# Side-chain changes in a minibinder against an Eggerthellaceae oxidoreductase

## The starting design

The design was a 75-residue minibinder directed at an oxidoreductase from Eggerthellaceae, possibly a single domain of the enzyme. All structures and effects on binding described here were computed, not observed in experiments.

Target sequence: MAKKGLMIDYLLCTGCHSCEVSCKLEKNLPTGEFGIKLAEDKPWQIDDDTWEYKWIPVPTQLCDLCEDRTAEGKVPSCVLHCCSHCMHYGEIEDLAKEMSELDRKAVLFTV

Starting binder: MIHINVLPYKGDYYLLIYVDEEGEIKRYREKELEEILKKIKEIRKKYSKEPINIIINLKGGEVYYLEDGKKIKLN

This is the structural model for those sequences.
Amino acid sequence: MAKKGLMIDYLLCTGCHSCEVSCKLEKNLPTGEFGIKLAEDKPWQIDDDTWEYKWIPVPTQLCDLCEDRTAEGKVPSCVLHCCSHCMHYGEIEDLAKEMSELDRKAVLFTV
Amino acid sequence: MIHINVLPYKGDYYLLIYVDEEGEIKRYREKELEEILKKIKEIRKKYSKEPINIIINLKGGEVYYLEDGKKIKLN
């Protein structure tokens, strides 16, 4: 069975929170509940001239990859509204191959 | 279902990250994959009645899906 997933190129993520908001609106989630949460990984120093600071969108257990939209051939709401286009929807095997071609940090999620 | 993802991180770390049932972001960093796998076992014990989905992204670019103790290579 082909599993669907979400590939996130977190080098491109700007931390705009659009994914959280668009997901809440799409799924009509109550206050305090999230289908995807944006995790801030605060700056830390790797060496004298190198720092790491990342935002990592993390789907929660409420995420169903926007089944209502994807059943109609549309992309998930978080993918549609991502300002930096850091999110990609597809079959997890295809996404994993795309990740191999990026030669940079990305993460693959599934539900 | 809890979705656990393991990804390569700077400084030769792995990052284990997920959102728990209470909506809290949980993260854990280790340089050795073995320590990450031990943490996954702890999480499985803590949520033993919950389905858990695990994707492991290795430093060499290989990606694995872990299902019922089976390791399935995705690329």
């Amino acid at each position: 069975m082909a599993k669907k997933g979400l590939m996130i190129d977190y080098l491109l993520c700007t931390g705009c929170h659009s994914c959280e908001v668009s997901c809440k609106l799409e799924k009509n989630l109550p206050t305090g509940e999230f289908g995807i949460k944006l995790a801030e990984d605060k700056p830390w120093q790797i060496d004298d001239d190198t720092w790491e600071y990342k935002w990592i969108p993390v789907p929660t257990q409420l995420c169903d990859l926007c089944e209502d939209r994807t059943a109609e051939g549309k992309v998930p709401s978080c993918v549609l509204h991502c300002c930096s286009h850091c999110m990609h929807y597809g079959e997890i095997e295809d996404l994993a191959k795309e990740m191999s071609e990026l030669d940079r940090k990305a993460v693959l999620f599934t539900v | 279902m809890i979705h656990i993802n393991v990804l390569p991180y700077k400084g030769d770390y792995y990052l284990l990250i997920y959102v728990d049932e209470e909506g809290e972001i949980k993260r854990y960093r280790e340089k050795e994959l073995e320590e990450i796998l031990k943490k996954i076992k702890e999480i499985r014990k803590k949520y033993s009645k919950e389905p858990i989905n695990i994707i492991i992204n290795l430093k060499g670019g290989e990606v694995y899906y872990l299902e019922d103790g089976k390791k399935i290579k995705l690329n």

The binder met the target mainly through five β-strands. On strand 1, Asn5 hydrogen-bonded to the backbone of target Leu108, and Tyr9 reached target Asp41 and Trp44. Strand 2 lay against target Ile56 and Val58. Strand 3 placed Ile25 on target Lys37 and Ala39, while its Arg27 and Arg29 formed salt bridges with target Asp41. Strands 4 and 5 and the binder's tail covered target residues 108–110 and the helix running from Ile92 to Ser100.

In each round, a script applied a pair of mutations to the running best, and the variant was compared with that design.

## Strands 1 to 3 and the surface around target Asp41

Round 1 introduced Y13F/I25T, and predicted binding was essentially unchanged. Binder Phe13 rested on target Trp44 as the tyrosine had, suggesting that the hydroxyl mattered little. The smaller Thr25 kept contact with target Ala39 but no longer reached Lys37. The starting design remained the running best.

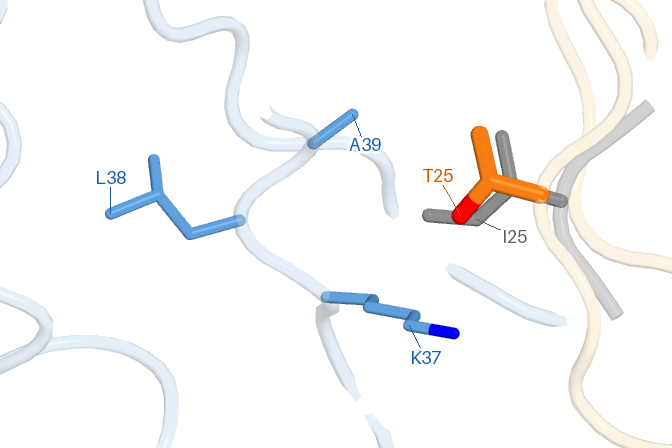
I25T beside target Lys37, Leu38 and Ala39, with the old side chain in gray, the new one in orange and target residues in blue. In every panel, a dashed line is a polar contact in that particular model; the text counts only contacts that most of the models share.

In round 2, L7I/R29K was predicted to boost binding. The binder shifted, and Ile7 lay against target Lys105, whereas the leucine had touched target Tyr10 and Val107. Binder position 29 exchanged its salt bridge with target Asp41 for packing on target Ile46 and a hydrogen bond to that residue's backbone. Binder His3 also moved its hydrogen bond from the backbone of target Thr110 to that of Pro59. Both mutations were conservative, so the gain may have come from the new seating as a whole. Both were carried forward.

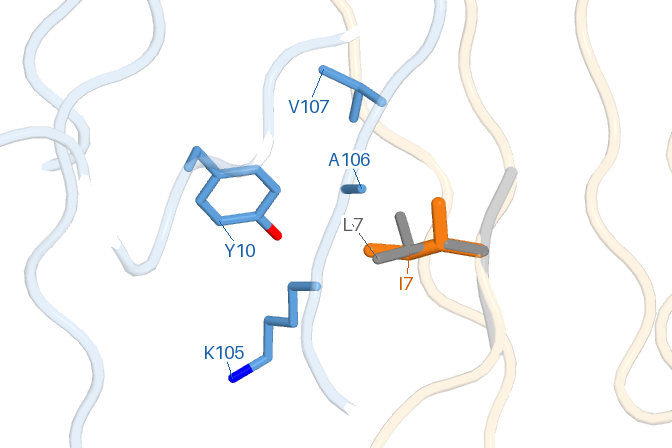
L7I with target Tyr10, Lys105, Ala106 and Val107, the old binder superimposed on the new pose.

With R27Y/G61P in round 3, the modelled interface deteriorated, and the variant could not be placed reliably. Binder Arg27 had paired with target Asp41 and lain against Trp44, while binder Gly61 had only grazed target Ser100. Tyrosine cannot supply the positive charge, and proline restricts a backbone that glycine leaves flexible. Either could have been responsible, and neither was kept.

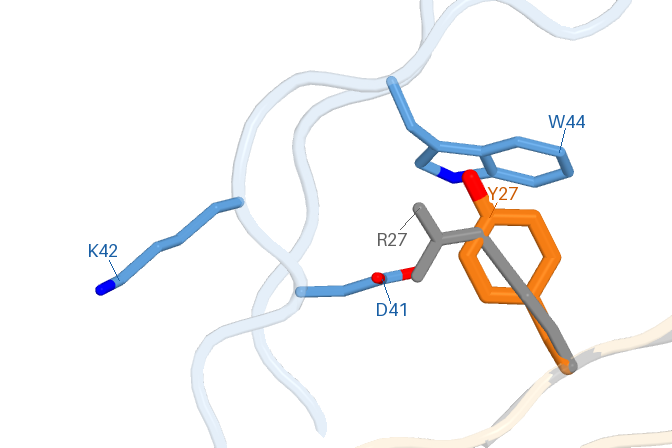
R27Y near target Asp41, Lys42 and Trp44, with the variant overlaid on the earlier design's pose.

## Strands 3 to 5 and the target's central sheet

The round 4 variant, I25F/I55S, was predicted to bind far worse and had no dependable placement. Binder Ile25 had sat against target Ala39, Asp41 and Ile56, and binder Ile55 against target Leu108. A rigid ring may have fitted the first site poorly, while serine offered little nonpolar surface to the second. The running best stood.

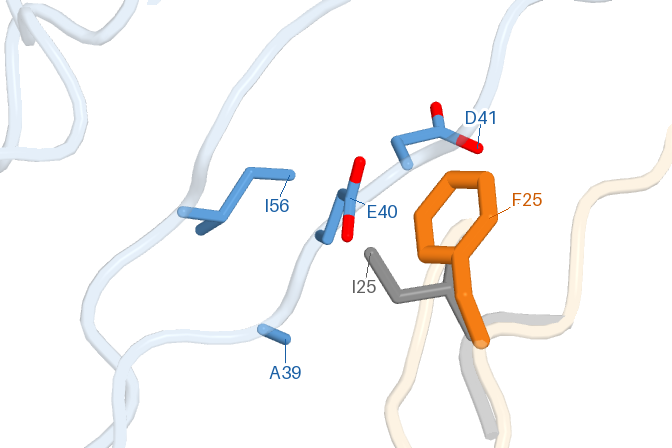
I25F overlaid on the earlier design's pose, with target Ala39, Glu40, Asp41 and Ile56.

Round 5 combined I55V/V63P, which was predicted to diminish binding. Binder Val55 still touched target Leu108, though with a shorter side chain. Binder Pro63 kept target Ala96 but touched Ser100 in place of Met99. Reduced hydrophobic packing could account for the result, as could a proline in strand 5, since it lacks the backbone NH used in strand pairing. The pair was dropped.

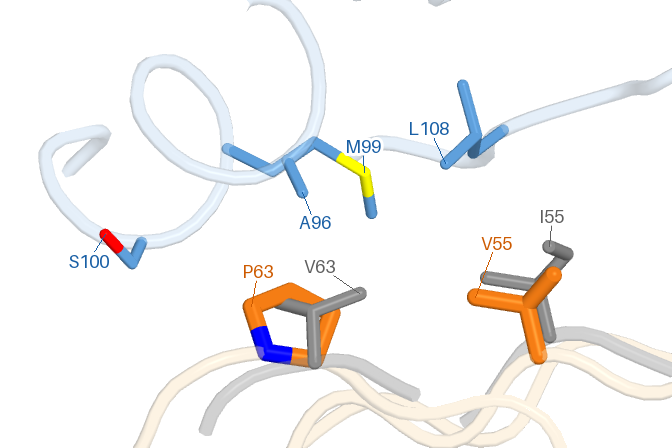
V63P and I55V with target Ala96, Met99, Ser100 and Leu108.

I55A/N57D, in round 6, also gave a poorer modelled interface. Binder Ile55 and Asn57 had packed on target Leu108 and Met99, respectively, but neither replacement held a stable contact, and the binder moved. Alanine was probably too short to reach, and aspartate brought a charge to a nonpolar neighbor. Neither mutation was retained.

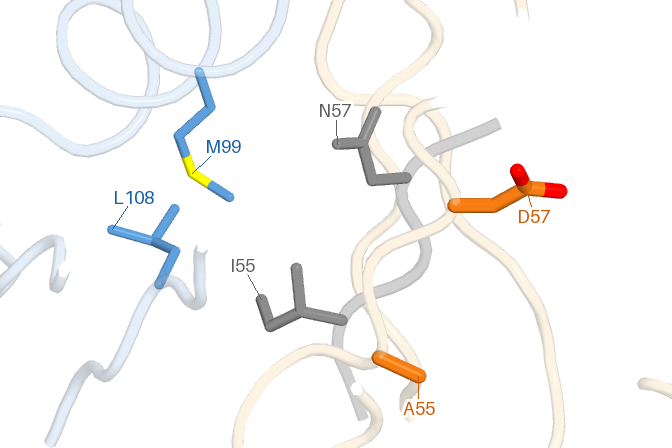
I55A and N57D with target Met99 and Leu108.

In round 7, G23M/L66I was predicted to boost binding greatly. Binder Gly23 had made no lasting contact in the running best, whereas Met23 stretched across target Ala39, Glu40, Asp41 and Ile56. Binder position 66 had no persistent contact before or after. The pose shifted, bringing binder His3 onto target Val58 and binder Ile7 onto target Val107. A long, flexible side chain covering this surface was the likelier cause, although it was not tested alone. This variant became the running best.

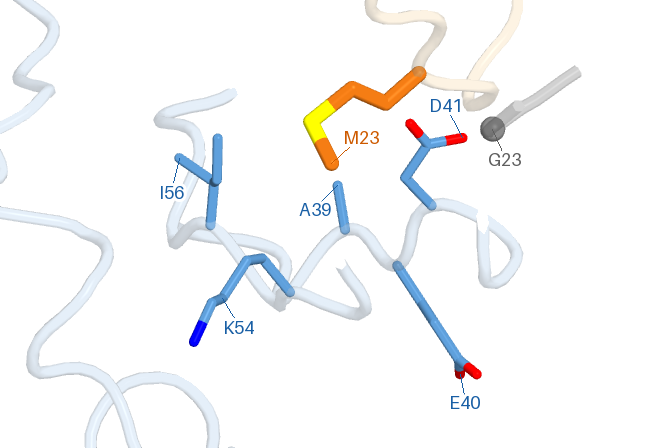
G23M with target Ala39, Glu40, Asp41, Lys54 and Ile56, the old binder superimposed on the new pose.

Round 8 tried I25Y/N75Y, and the variant was predicted to bind worse. Binder Ile25 touched the target only lightly in this running best, whereas Tyr25 hydrogen-bonded to target Tyr10, Glu52 and Lys105 and packed on Tyr10, Trp44 and Lys54. Binder Tyr75 settled on target Ala96, Lys97 and Ser100, an area the asparagine had only brushed. Binder Met23 lost target Glu40 and binder Arg27 lost target Trp44, but the contacts did not clearly explain the decline. The variant was set aside.

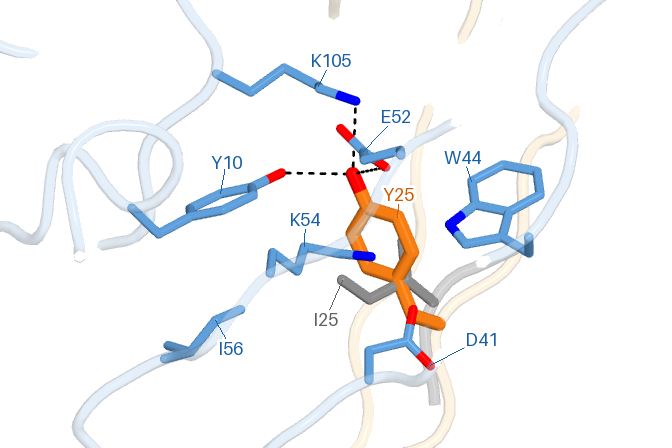
I25Y among target Tyr10, Asp41, Trp44, Glu52, Lys54, Ile56 and Lys105.

## The target's edge from Asp41 to Asp47

The modelled interface improved with Y14L/K26H in round 9. Binder Tyr14 had touched target Trp44 and Lys105, and Leu14 kept only Lys105. Neither lysine nor histidine at binder position 26 engaged the target consistently. Nearby, binder Tyr9 gained packing on target Ile46 and Asp47 and a hydrogen bond to Asp47. The smaller residue at position 14 may have let this edge settle more closely. Both mutations joined the running best.

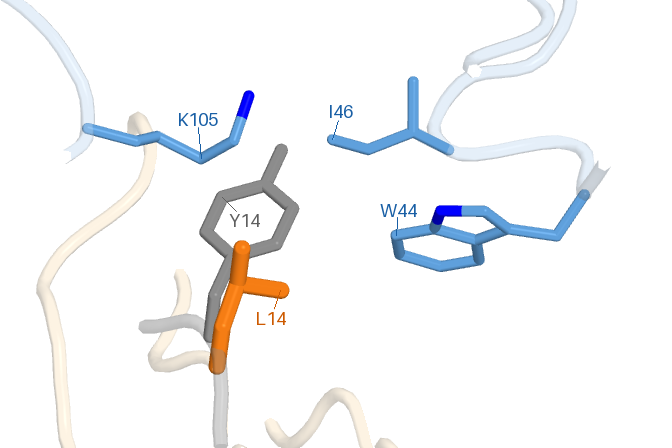
Y14L with target Trp44, Ile46 and Lys105.

Y9D/R27Y in round 10 was predicted to diminish binding sharply. Binder Asp9 kept only target Lys105, giving up the tyrosine's contacts with Ile46 and Asp47. Binder Tyr27 hydrogen-bonded to target Asp41 but lacked the arginine's salt bridge, its packing on target Trp44 and its hydrogen bond to the backbone of target Lys42. The salt bridge between binder Lys10 and target Asp47 also disappeared. Adding negative charge and removing positive charge probably suited this acidic edge poorly, and the pair was discarded.

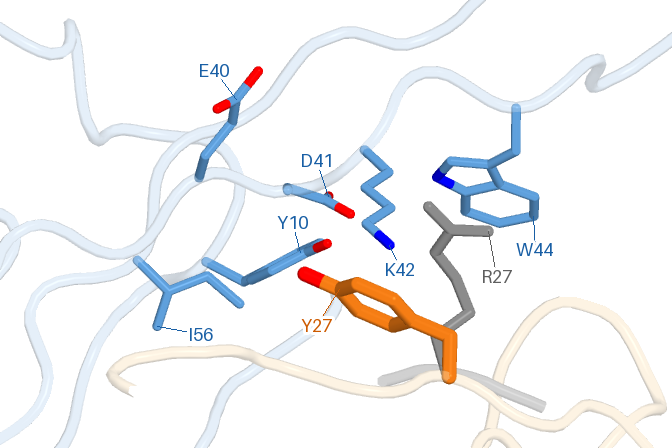
R27Y with target Tyr10, Glu40, Asp41, Lys42, Trp44 and Ile56.

Round 11 made K29F/Y65D, and the modelled interface deteriorated severely. Binder Phe29 still lay on target Trp44 but could not reproduce the lysine's salt bridge with target Asp47 or its hydrogen bond to the Ile46 backbone. Binder Asp65 formed a salt bridge with target Lys3, replacing the tyrosine's packing on Lys3 and Thr110. The new ion pair apparently did not offset the losses, and the running best was unchanged.

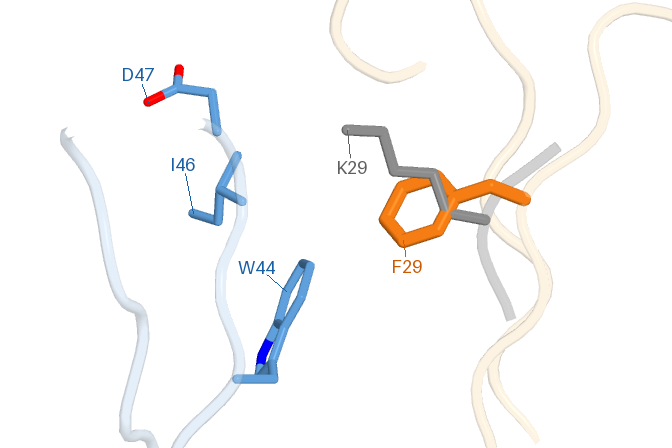
K29F with target Trp44, Ile46 and Asp47.

For R27Y/I55T in round 12, predicted binding was much worse, and no reliable complex emerged. The mutations removed the arginine that engaged target Asp41, Lys42 and Trp44 and put a smaller, polar residue opposite target Leu108. The result agreed with earlier rounds at both positions, but could not separate their effects. Neither was adopted.

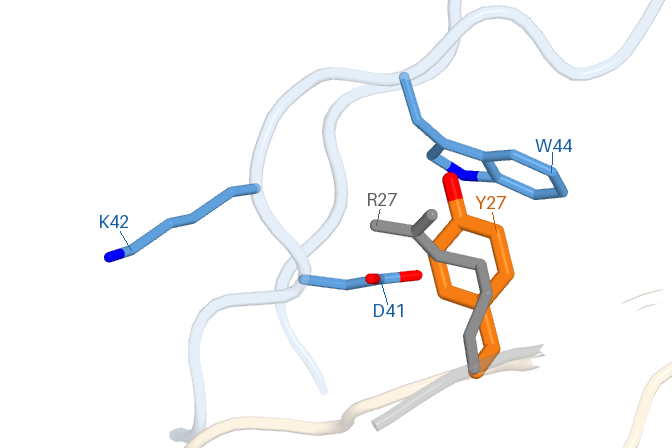
R27Y laid onto the earlier design's pose beside target Asp41, Lys42 and Trp44.

## Target contacts of strand 1, the adjoining loop and strand 3

In round 13, H3R/M23A was predicted to bind far worse. Binder His3 had packed on target Val58 and Phe109 and hydrogen-bonded to the Pro59 backbone. Arg3 instead reached the backbones of target Gln61 and Cys63 and touched Val111. Binder Met23, which in the current running best lay on target Phe34 and Lys37, gave way to an alanine touching only target Gln61. The binder shifted, and its Asn5 lost the hydrogen bond to target Leu108. Losing packing at both sites plausibly unseated it, and the variant was not kept.

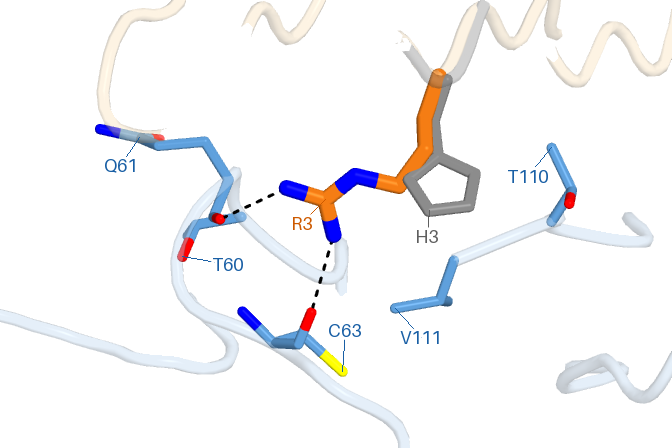
H3R with target Thr60, Gln61, Cys63, Thr110 and Val111, the old binder superimposed on the new pose.

K10F/M23W, in round 14, was predicted to diminish binding heavily and left the binder's position uncertain. Phenylalanine could not replace the salt bridge from binder Lys10 to target Asp47. Tryptophan may also have been too bulky and rigid to follow methionine's path over target Phe34 and Lys37. The running best was retained.

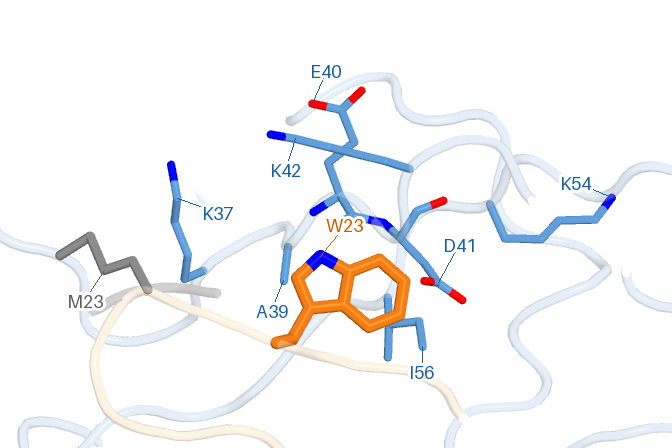
M23W overlaid on the earlier design's pose, with target Lys37, Ala39, Glu40, Asp41, Lys42, Lys54 and Ile56.

The modelled interface deteriorated greatly with K10R/I25Q in round 15. Binder Arg10 preserved the salt bridge with target Asp47 and added packing on Ile46. Binder Gln25 left the isoleucine's site on target Ala39, Asp41 and Ile56, touching Trp44 and hydrogen-bonding to Lys105 instead. Binder Tyr9 lost its hold on target Asp47. Vacating the isoleucine's site may have been costly, though the larger arginine could also have disturbed neighboring Tyr9. The pair was dropped.

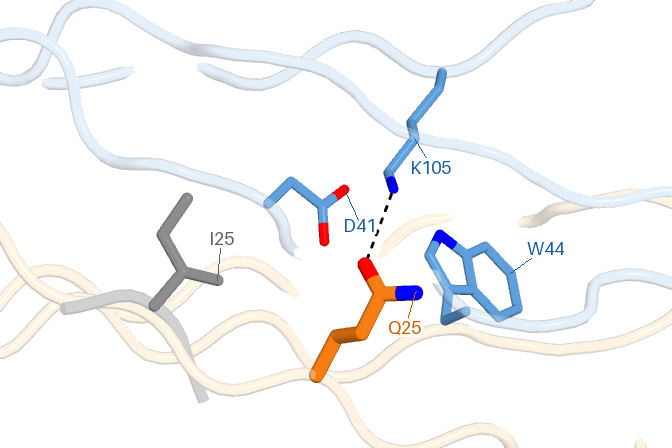
I25Q with target Asp41, Trp44 and Lys105, the old binder superimposed on the new pose.

Round 16 introduced I7K/R27W, which was predicted to bind much worse and yielded no trustworthy pose. Binder Ile7 had packed on target Lys105, so a lysine there risked charge repulsion. Tryptophan at binder position 27 removed the charge that paired with target Asp41. Neither mutation was carried forward.

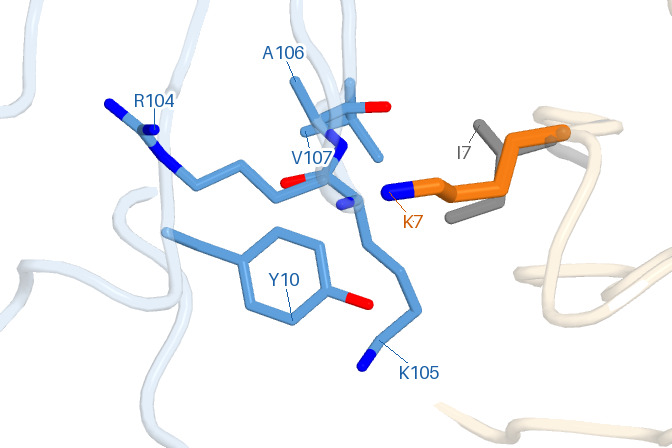
I7K laid onto the earlier design's pose, with target Tyr10, Arg104, Lys105, Ala106 and Val107.

## The resulting interface

The best design overall came from round 9 and carried L7I/Y14L/G23M/K26H/R29K/L66I. It was predicted to bind far better than the starting design, and its interface was modelled with confidence.

Final binder: MIHINVIPYKGDYLLLIYVDEEMEIHRYKEKELEEILKKIKEIRKKYSKEPINIIINLKGGEVYYIEDGKKIKLN

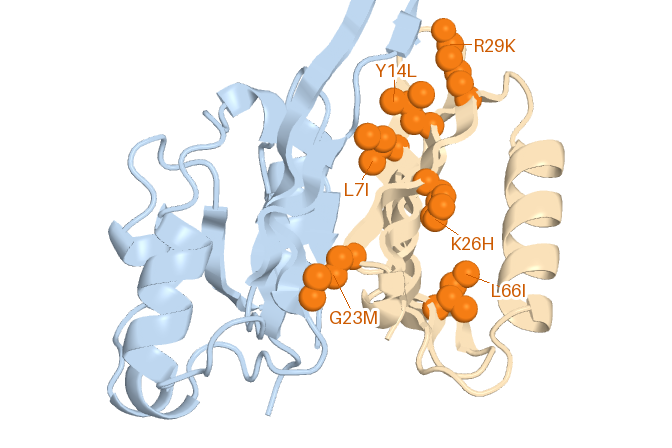
The whole final complex, with the target in pale blue, the binder in pale orange and side chains that differ from the start as orange spheres.

## What the predictions favor at this target

Because mutations came in pairs, preferences at single positions remain inferences. The predictions favored positive binder residues along the target's acidic edge: Arg27 opposite Asp41, and Lys10 and Lys29 opposite Asp47. Binder Tyr9 complemented them, offering a ring to target Ile46 and a hydrogen bond to Asp47.

Elsewhere they mostly favored medium-sized nonpolar side chains on the binder: Ile7 and Leu14 against target Lys105, flexible Met23 by Phe34 and Lys37, Ile25 over Ala39 and Ile56, Ile55 on Leu108, and Val63 on Ala96 and Met99. Binder His3 and Asn5 combined packing with hydrogen bonds to the backbones of target Pro59 and Leu108, and binder Tyr65 covered target Lys3 and Thr110.

The predictions disfavored variants with aromatic residues at binder positions 10, 27 or 29, smaller residues at 55, alanine or tryptophan at 23, or proline in strand 5. The same held for aspartate at 9, 57 or 65, arginine at 3 and lysine at 7. At position 25, a variant with threonine was tolerated in the starting pose, but later ones with phenylalanine, tyrosine or glutamine were not, even when the new side chain added hydrogen bonds.